The target was L-dopachrome isomerase from Desulfatibacillum.

Target sequence: MPLIKIETNQAISEPARQGVMEKASAFVANLFGKTEQYVMVTLEPGKDMMFGATTGPTAQVTIKKIGLDAEKCSEYAKAVCDFLQQELDVPPDRVFAAFEDVNPKQLGWNGKTFG

Starting nanobody, numbered sequentially along the chain: DVQLVESGGGLVQAGGSLRVSCAASGRTSSLLVMGWFRQAPGKEREFVAAIQLIAGNTYYADSVKGRFTISRDSAKNTVYLQMNSLKPEDTAVYYCAAAPYVKSSLLGLPSGYDYWGQGTQVTVSS

Backbone model:
């Protein structure tokens, strides 16, 4: 059940956006050992963003997951940076990746919670 | 710029065991999935096993489940396939495969993977 939100100032043409979302879905599923069945991707390209007082390529990634392993977050962050560099041409030193462990009793789907 | 090198193939009697290895080199830090496929003469390349390198989850073809075990080293750039209770029908060239990530529907298909080794021959005599 991972949720990934990608915010970036990089432009993605409208025809290419679905492909990027499909790749992000597979990426997140592989990262956490999940199927894509409950993966949600939100992609927000072309945002007004500044990092380090400059407007060069940058991204913020937020990942929410039930049962997030905090001890693996540096591995997760490296993987996110590699994904963004490969797919969006964002350098790793201009990425923030934030990881949030979600209580299954506090995440709803289909009128129920996971807990 | 990822290279995969298999080793450990050979001849073994039915009922025996063999371990094959695949070492990844080059830009390996981006890989999230590695796995094994095999190809017998005149047949299509078929899925054997896969491992998700960070998550640790493993996946097996039904024909090998319970007999084969995929594992990874601590640096996550080498994977192993331990093959026990080998049968003559396991005879094939075993190929290592890898990708930065693999779509769920393609995990068991060659088209899901970006990098391939040259293969190592496993021959199981009856």

All structures and outcomes were computed predictions, with nothing measured in a laboratory.

## Step 1: L32V and S104A

The model suggested that L32V with S104A left affinity lower than in the starting design, which remained the parent. In CDR1, Leu32 had rested against the target's Phe27, Asn30 and Leu31, and the shorter valine no longer reached Phe27. In CDR3, alanine gave up the hydrogen bonds between Ser104 and target Glu36. Either loss could have been responsible.

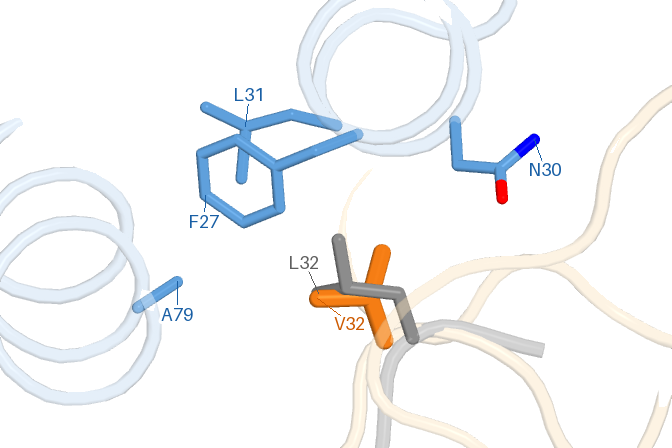
L32V beside target Phe27, Asn30 and Leu31, with the old side chain gray, the new one orange and target residues blue. Dashes in these pictures mark polar contacts in a single prediction; the text follows the consensus of the predictions, so the two can differ.

## Step 2: Q52S and A55D

All told, the variant with Q52S and A55D in CDR2 was predicted to bind far more weakly. Ser52 gained a hydrogen bond to the backbone of target Asn30, while Asp55 stayed against target Phe32 and added a salt bridge to Lys72 and a hydrogen bond to Tyr76. These gains did not explain the result, although stripping water from a carboxylate may have cost more than they repaid.

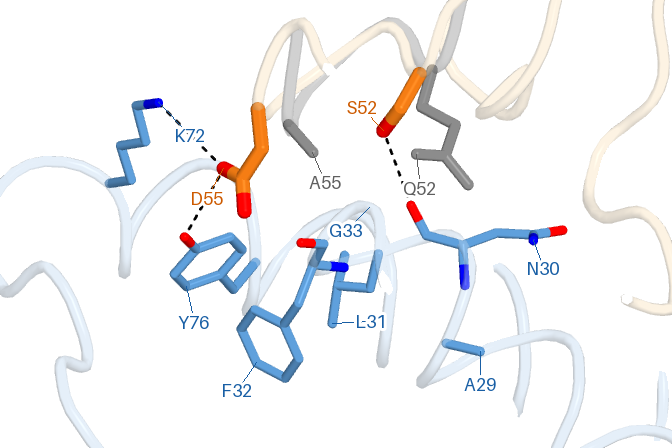
Q52S and A55D near target Asn30, Phe32, Lys72 and Tyr76.

## Step 3: L32V and V102H

With L32V and V102H made, the binder was expected to bind much worse. The model could not place it reliably, so the new contacts were unknown. In the parent, Leu32 touched target Asn30 and the backbone of Val102 hydrogen-bonded to it, so the replacements may have disturbed a shared anchor.

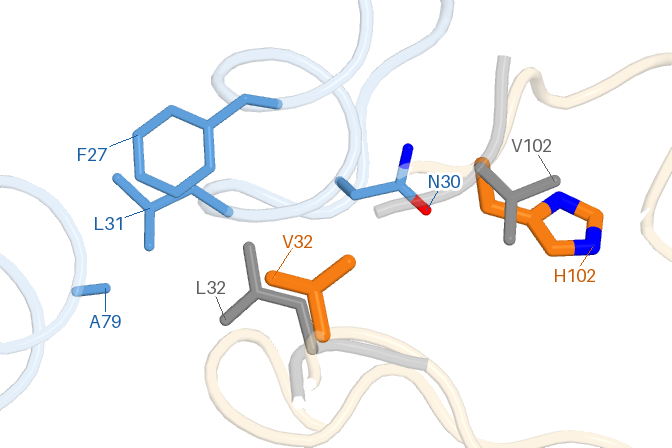
L32V and V102H with target Phe27, Asn30 and Leu31.

## Step 4: L32F and V33L

Once L32F and V33L were introduced, predicted binding became far looser. Both original CDR1 residues had lain against target Asn30, and no dependable arrangement emerged for their larger replacements. There may have been little spare room against this helix.

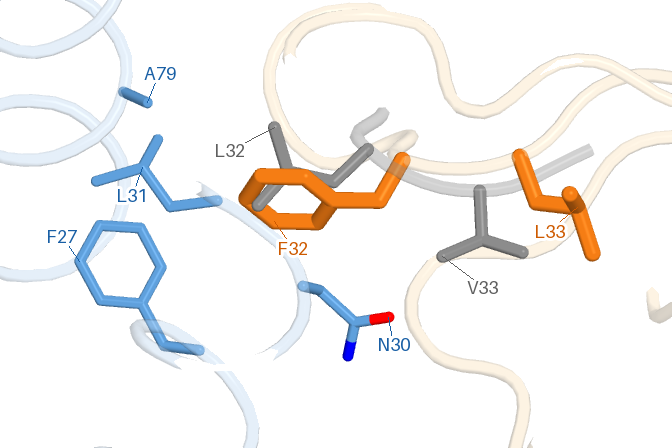
L32F and V33L with target Phe27, Asn30 and Leu31.

## Step 5: S30Q and Y101G

The prediction was that S30Q with Y101G greatly weakened binding. Tyr101 in CDR3 had spread across the target's Lys23, Ala26, Phe27, Asn30 and Phe83 and hydrogen-bonded to Glu87, whereas glycine only brushed Asn30. In CDR1, Gln30 touched target Asp82 more lightly than serine had. Removal of the ring seemed the likelier cause, though it was not tested alone.

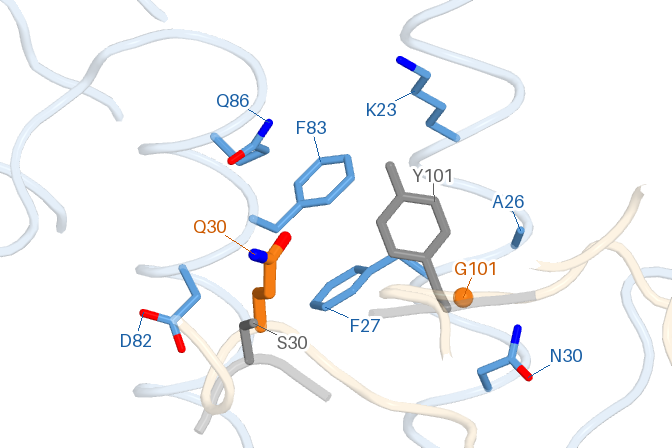
S30Q and Y101G among target Lys23, Phe27, Asn30, Asp82 and Phe83.

## Step 6: Y101W and S104T

The Y101W and S104T variant probably bound less strongly, according to the model. Tryptophan kept the contacts along the target helix from Lys23 to Asn30, but lost Phe83 and the hydrogen bond to Glu87. Thr104 met target Thr35 and retained only the bond from its own backbone to target Glu36. Both replacements were chemically conservative, yet each shed interactions.

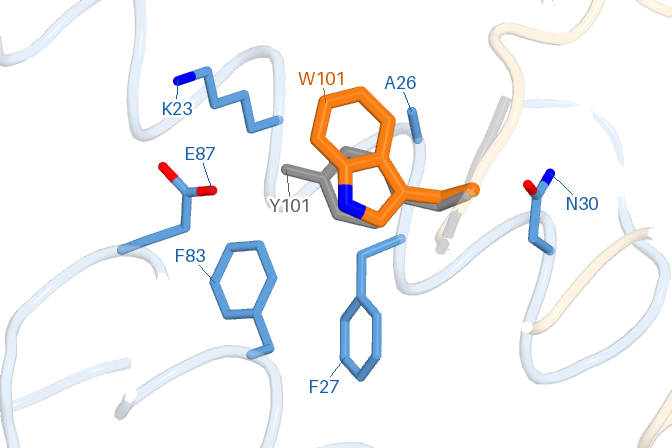
Y101W with target Lys23, Phe27, Phe83 and Glu87.

## Step 7: S30T and S104D

The model suggested that S30T with S104D left affinity about where it was, and the parent was kept. Thr30 lay against target Asp82 as serine had. Asp104 sat against target Thr35 and Glu36 and preserved the hydrogen bonds involving either backbone, which perhaps offset the like charge of Glu36.

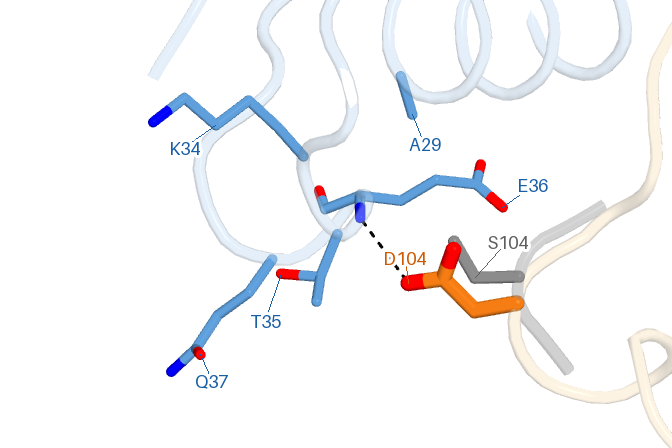
S104D beside target Lys34, Thr35 and Glu36.

## Step 8: S29N and L32V

Overall, the S29N and L32V variant was predicted to bind far more weakly. Asn29, like serine, only grazed target Lys78 and Asp82. Val32 this time lost target Leu31, while binder Asn57 lost its hydrogen bond to target Gly33 and binder Tyr101 its contact with target Asn30. Shortening Leu32 may have unsettled neighbouring loops, but the contacts did not clearly explain the larger drop than in step 1.

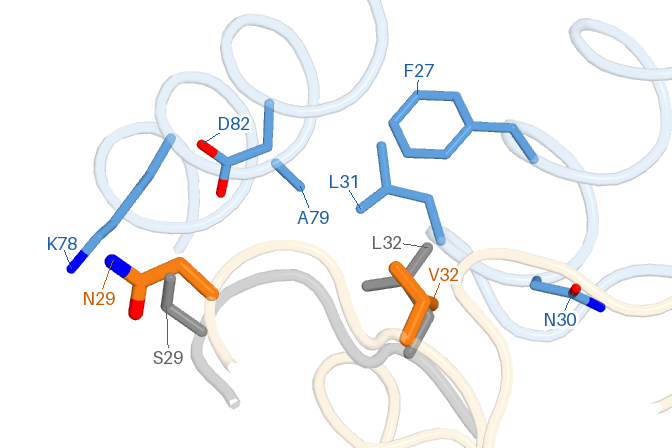
S29N and L32V with target Phe27, Leu31, Lys78 and Asp82.

## Step 9: A55R

With A55R alone, the binder was expected to bind much worse. Ala55 had nestled against target Phe32, and the variant had no trustworthy placement. A long, positive side chain was probably hard to accommodate there, near target Lys72.

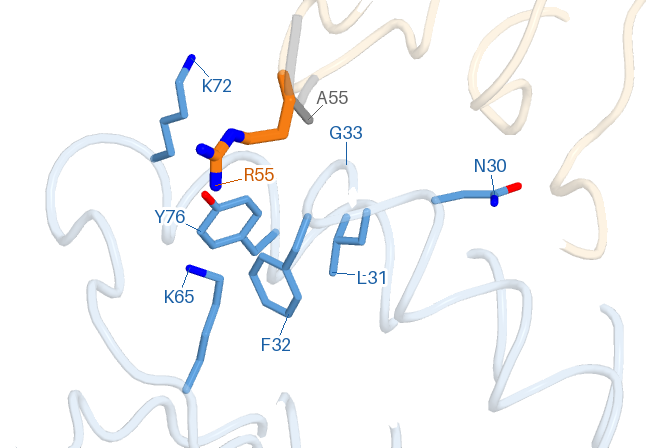
A55R near target Phe32, Lys65, Lys72 and Tyr76.

## Step 10: Q52T and Y101N

Once Q52T and Y101N were in place, modelled binding was far looser. The geometry of the complex became uncertain. Gln52 had only skimmed the target's Ala29, Asn30 and Gly33, so suspicion fell mainly on exchanging the broad Tyr101 ring for a small amide, though the effects were not separated.

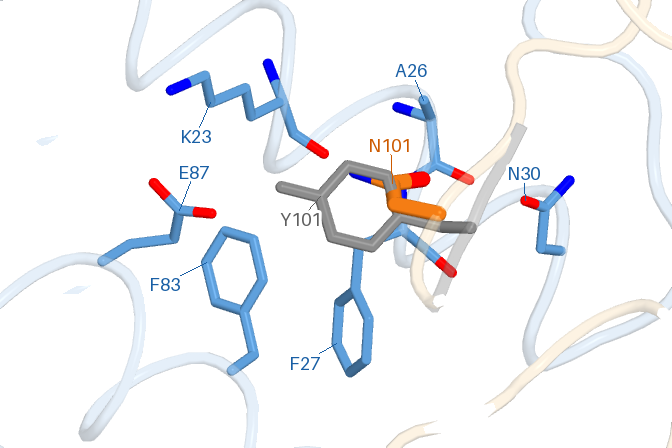
Y101N laid onto the parent's pose, with target Lys23, Phe27, Phe83 and Glu87.

## Step 11: S29F

The prediction was that S29F strengthened binding, and this variant became the parent. Where serine had hardly reached the target, Phe29 lay against target Asp82. Its neighbour Ser30 gained contact with target Ala79 and hydrogen bonds to Asp82 through both backbone and side chain. The ring thus seemed to help partly by seating CDR1 against the helix.

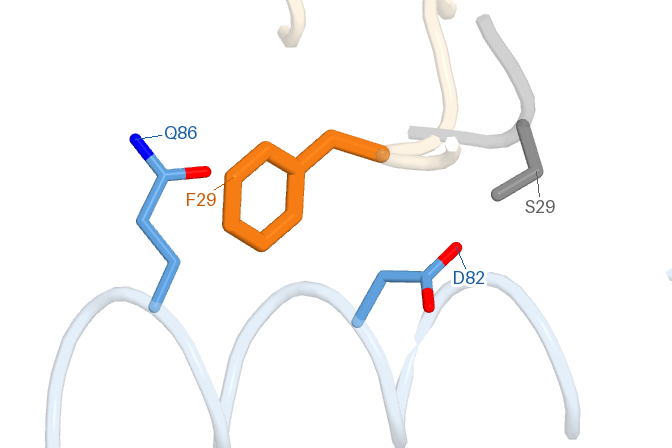
S29F near target Asp82 and Gln86, with the old binder laid onto the new pose.

## Step 12: L32I and A55G

By the model's account, the L32I and A55G variant probably bound far less strongly than the new parent. No reliable complex emerged. Moving the branch point of Leu32 may have spoiled its fit against target Phe27 and Leu31, while glycine removed the methyl group that had been available to target Phe32.

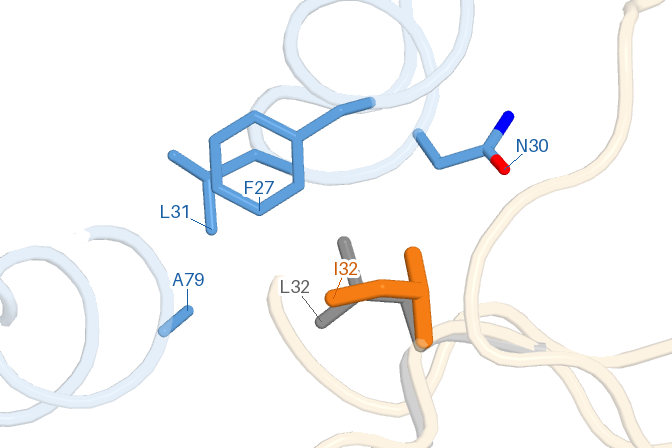
L32I laid onto the parent's pose, with target Phe27, Asn30 and Leu31.

## Step 13: P100G and S104R

The model suggested that P100G with S104R lowered affinity. Despite its complementary charge, Arg104 did not pair with target Glu36, and serine's hydrogen bonds vanished. Gly100 lacked even proline's faint contact with target Gln86 and may have made CDR3 more flexible. Binder Lys103 and Arg72 gained salt bridges to target Glu36 and Glu75, respectively, but binder Ser30 and Val33 lost contacts.

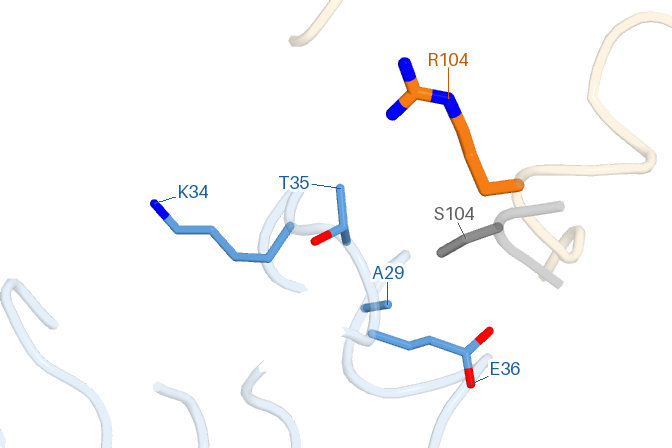
S104R beside target Lys34, Thr35 and Glu36.

## Step 14: S104D

All told, the S104D variant was predicted to bind much as the parent did, and it was not carried forward. As in step 7, aspartate lay against target Thr35 and Glu36 and kept the backbone-mediated hydrogen bonds. Tested alone, it indicated that the serine hydroxyl was dispensable and a negative charge tolerable beside this loop.

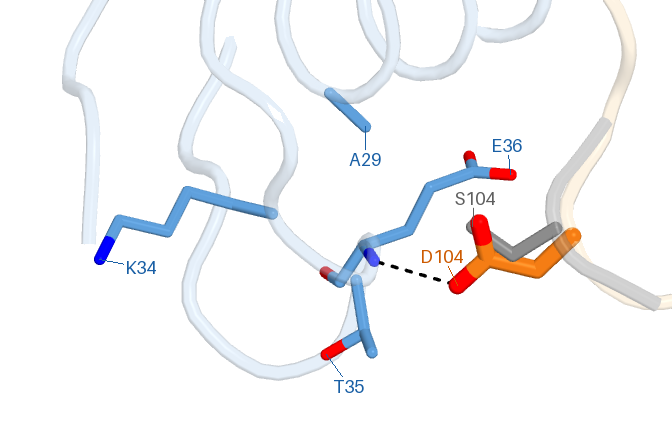
S104D with target Ala29, Lys34, Thr35 and Glu36.

## Step 15: Q52T and Y101K

With Q52T and Y101K made, the binder was expected to bind much worse. Its position on the target was left unresolved. Lysine could in principle have paired with target Glu87, but a flexible chain was probably a poor substitute for a ring against target Phe27 and Phe83. The share owed to Q52T again remained unknown.

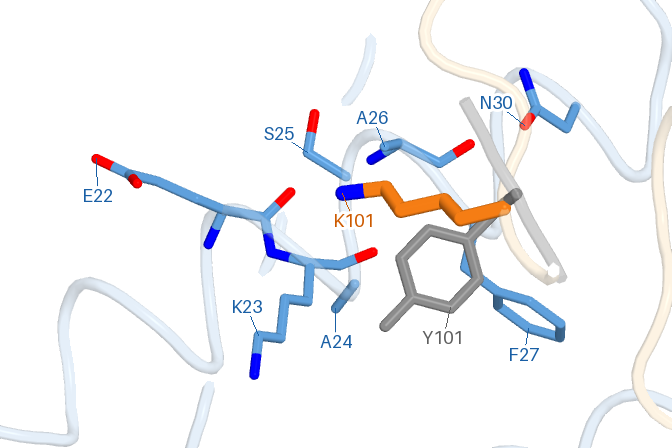
Y101K laid onto the parent's pose, with target Lys23, Ala26, Phe27 and Asn30.

## Step 16: P100F and S104E

Once P100F and S104E were introduced, predicted binding became tighter, and both passed into the parent. Proline had scarcely met the target, whereas Phe100 reached its Phe27, Asp82 and Phe83. Glu104 touched target Thr35 without serine's hydrogen bonds, and binder Lys103 formed a salt bridge to target Glu36. The added aromatic packing plausibly outweighed the losses, which included the bond from Tyr101 to target Glu87, but neither replacement was tested alone.

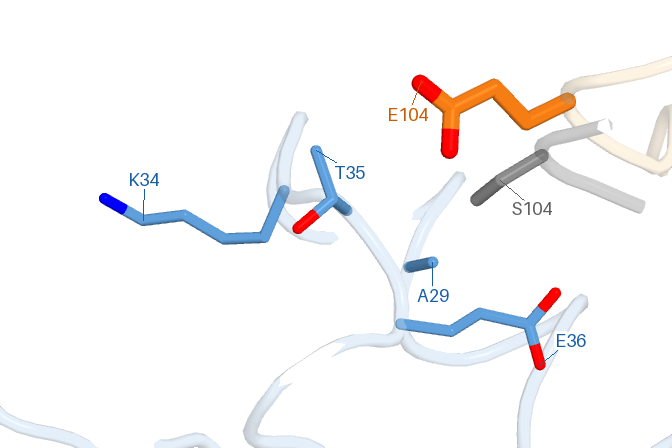
S104E beside target Lys34, Thr35 and Glu36.

## Step 17: Y101H

The prediction was that Y101H weakened binding. Histidine still touched the target's Lys23, Phe27 and Asn30 but lost Ala26 and Phe83, and the salt bridge from binder Lys103 also disappeared. Since the parent already lacked the bond to target Glu87, tyrosine's advantage seemed to lie in its reach and packing surface.

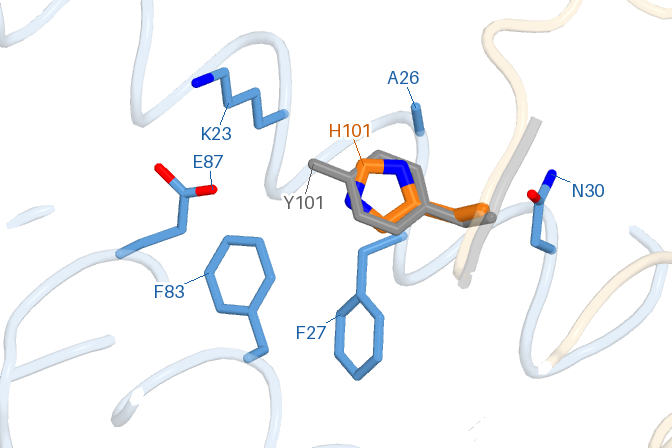
Y101H with target Lys23, Ala26, Phe27 and Phe83.

## Step 18: Q52F and A55S

The Q52F and A55S variant probably bound more strongly, according to the model, and it was adopted. Phe52 settled onto target Asn30 and Gly33, which glutamine had only skimmed, while Ser55 eased away from target Phe32. Binder Val33 regained target Asn30, Ile54 met target Lys72, and the Glu104 backbone bonded to target Glu36 as the Lys103 salt bridge was lost. The exposed backbone at a glycine may have suited a flat ring, though the credit could not be divided.

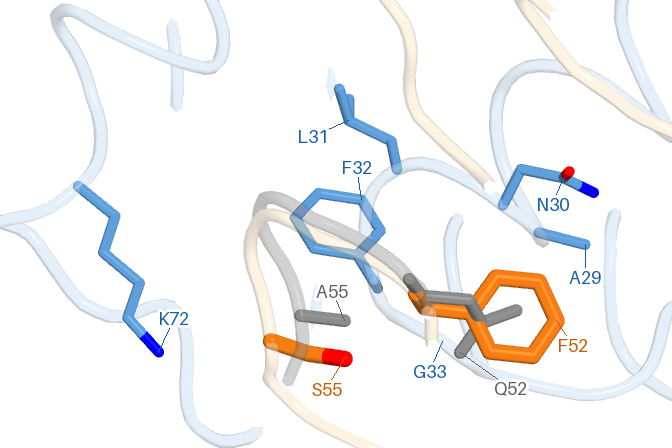
Q52F and A55S near target Asn30, Phe32, Gly33 and Lys72.

## The resulting design

The best design carried S29F, Q52F, A55S, P100F and S104E. It was predicted to bind far better than the starting nanobody, with a confidently modelled interface.

Final sequence: DVQLVESGGGLVQAGGSLRVSCAASGRTFSLLVMGWFRQAPGKEREFVAAIFLISGNTYYADSVKGRFTISRDSAKNTVYLQMNSLKPEDTAVYYCAAAFYVKESLLGLPSGYDYWGQGTQVTVSS

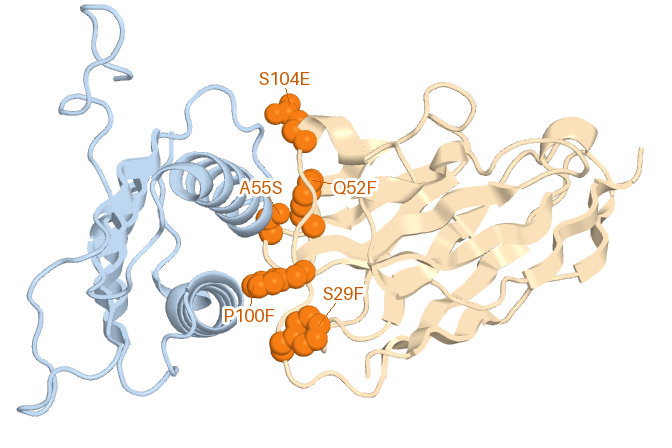
The final complex, with the target pale blue, the binder pale orange and side chains that differ from the start as orange spheres.

## What the predictions favored

The predictions favored a hydrophobic centre on the target helices bearing Phe27 and Phe83, supplied by binder Leu32, Phe100 and Tyr101. Every variant that replaced Leu32 or Tyr101 fared worse, although only Y101H was tested alone. Around this centre, each improvement included a phenylalanine at a binder position that had made only glancing contact: 29, 100 or 52. Only at 29 was that effect isolated.

Hydrogen bonds joined binder Ser30 to target Asp82, Asn57 to target Gly33, and the Val102 backbone to target Asn30. Binder Ile54 lay along the target's Lys72, Glu75 and Tyr76, and framework Lys76 paired with Glu75. Binder position 55 appeared to need a small side chain such as alanine or serine, while position 104 accepted serine, aspartate or glutamate.

The predictions argued against reshaping Leu32, exchanging Tyr101 even for another ring, or putting a charge at binder position 55. New salt bridges were a poor guide by themselves, since they appeared in weaker as well as stronger predicted binders.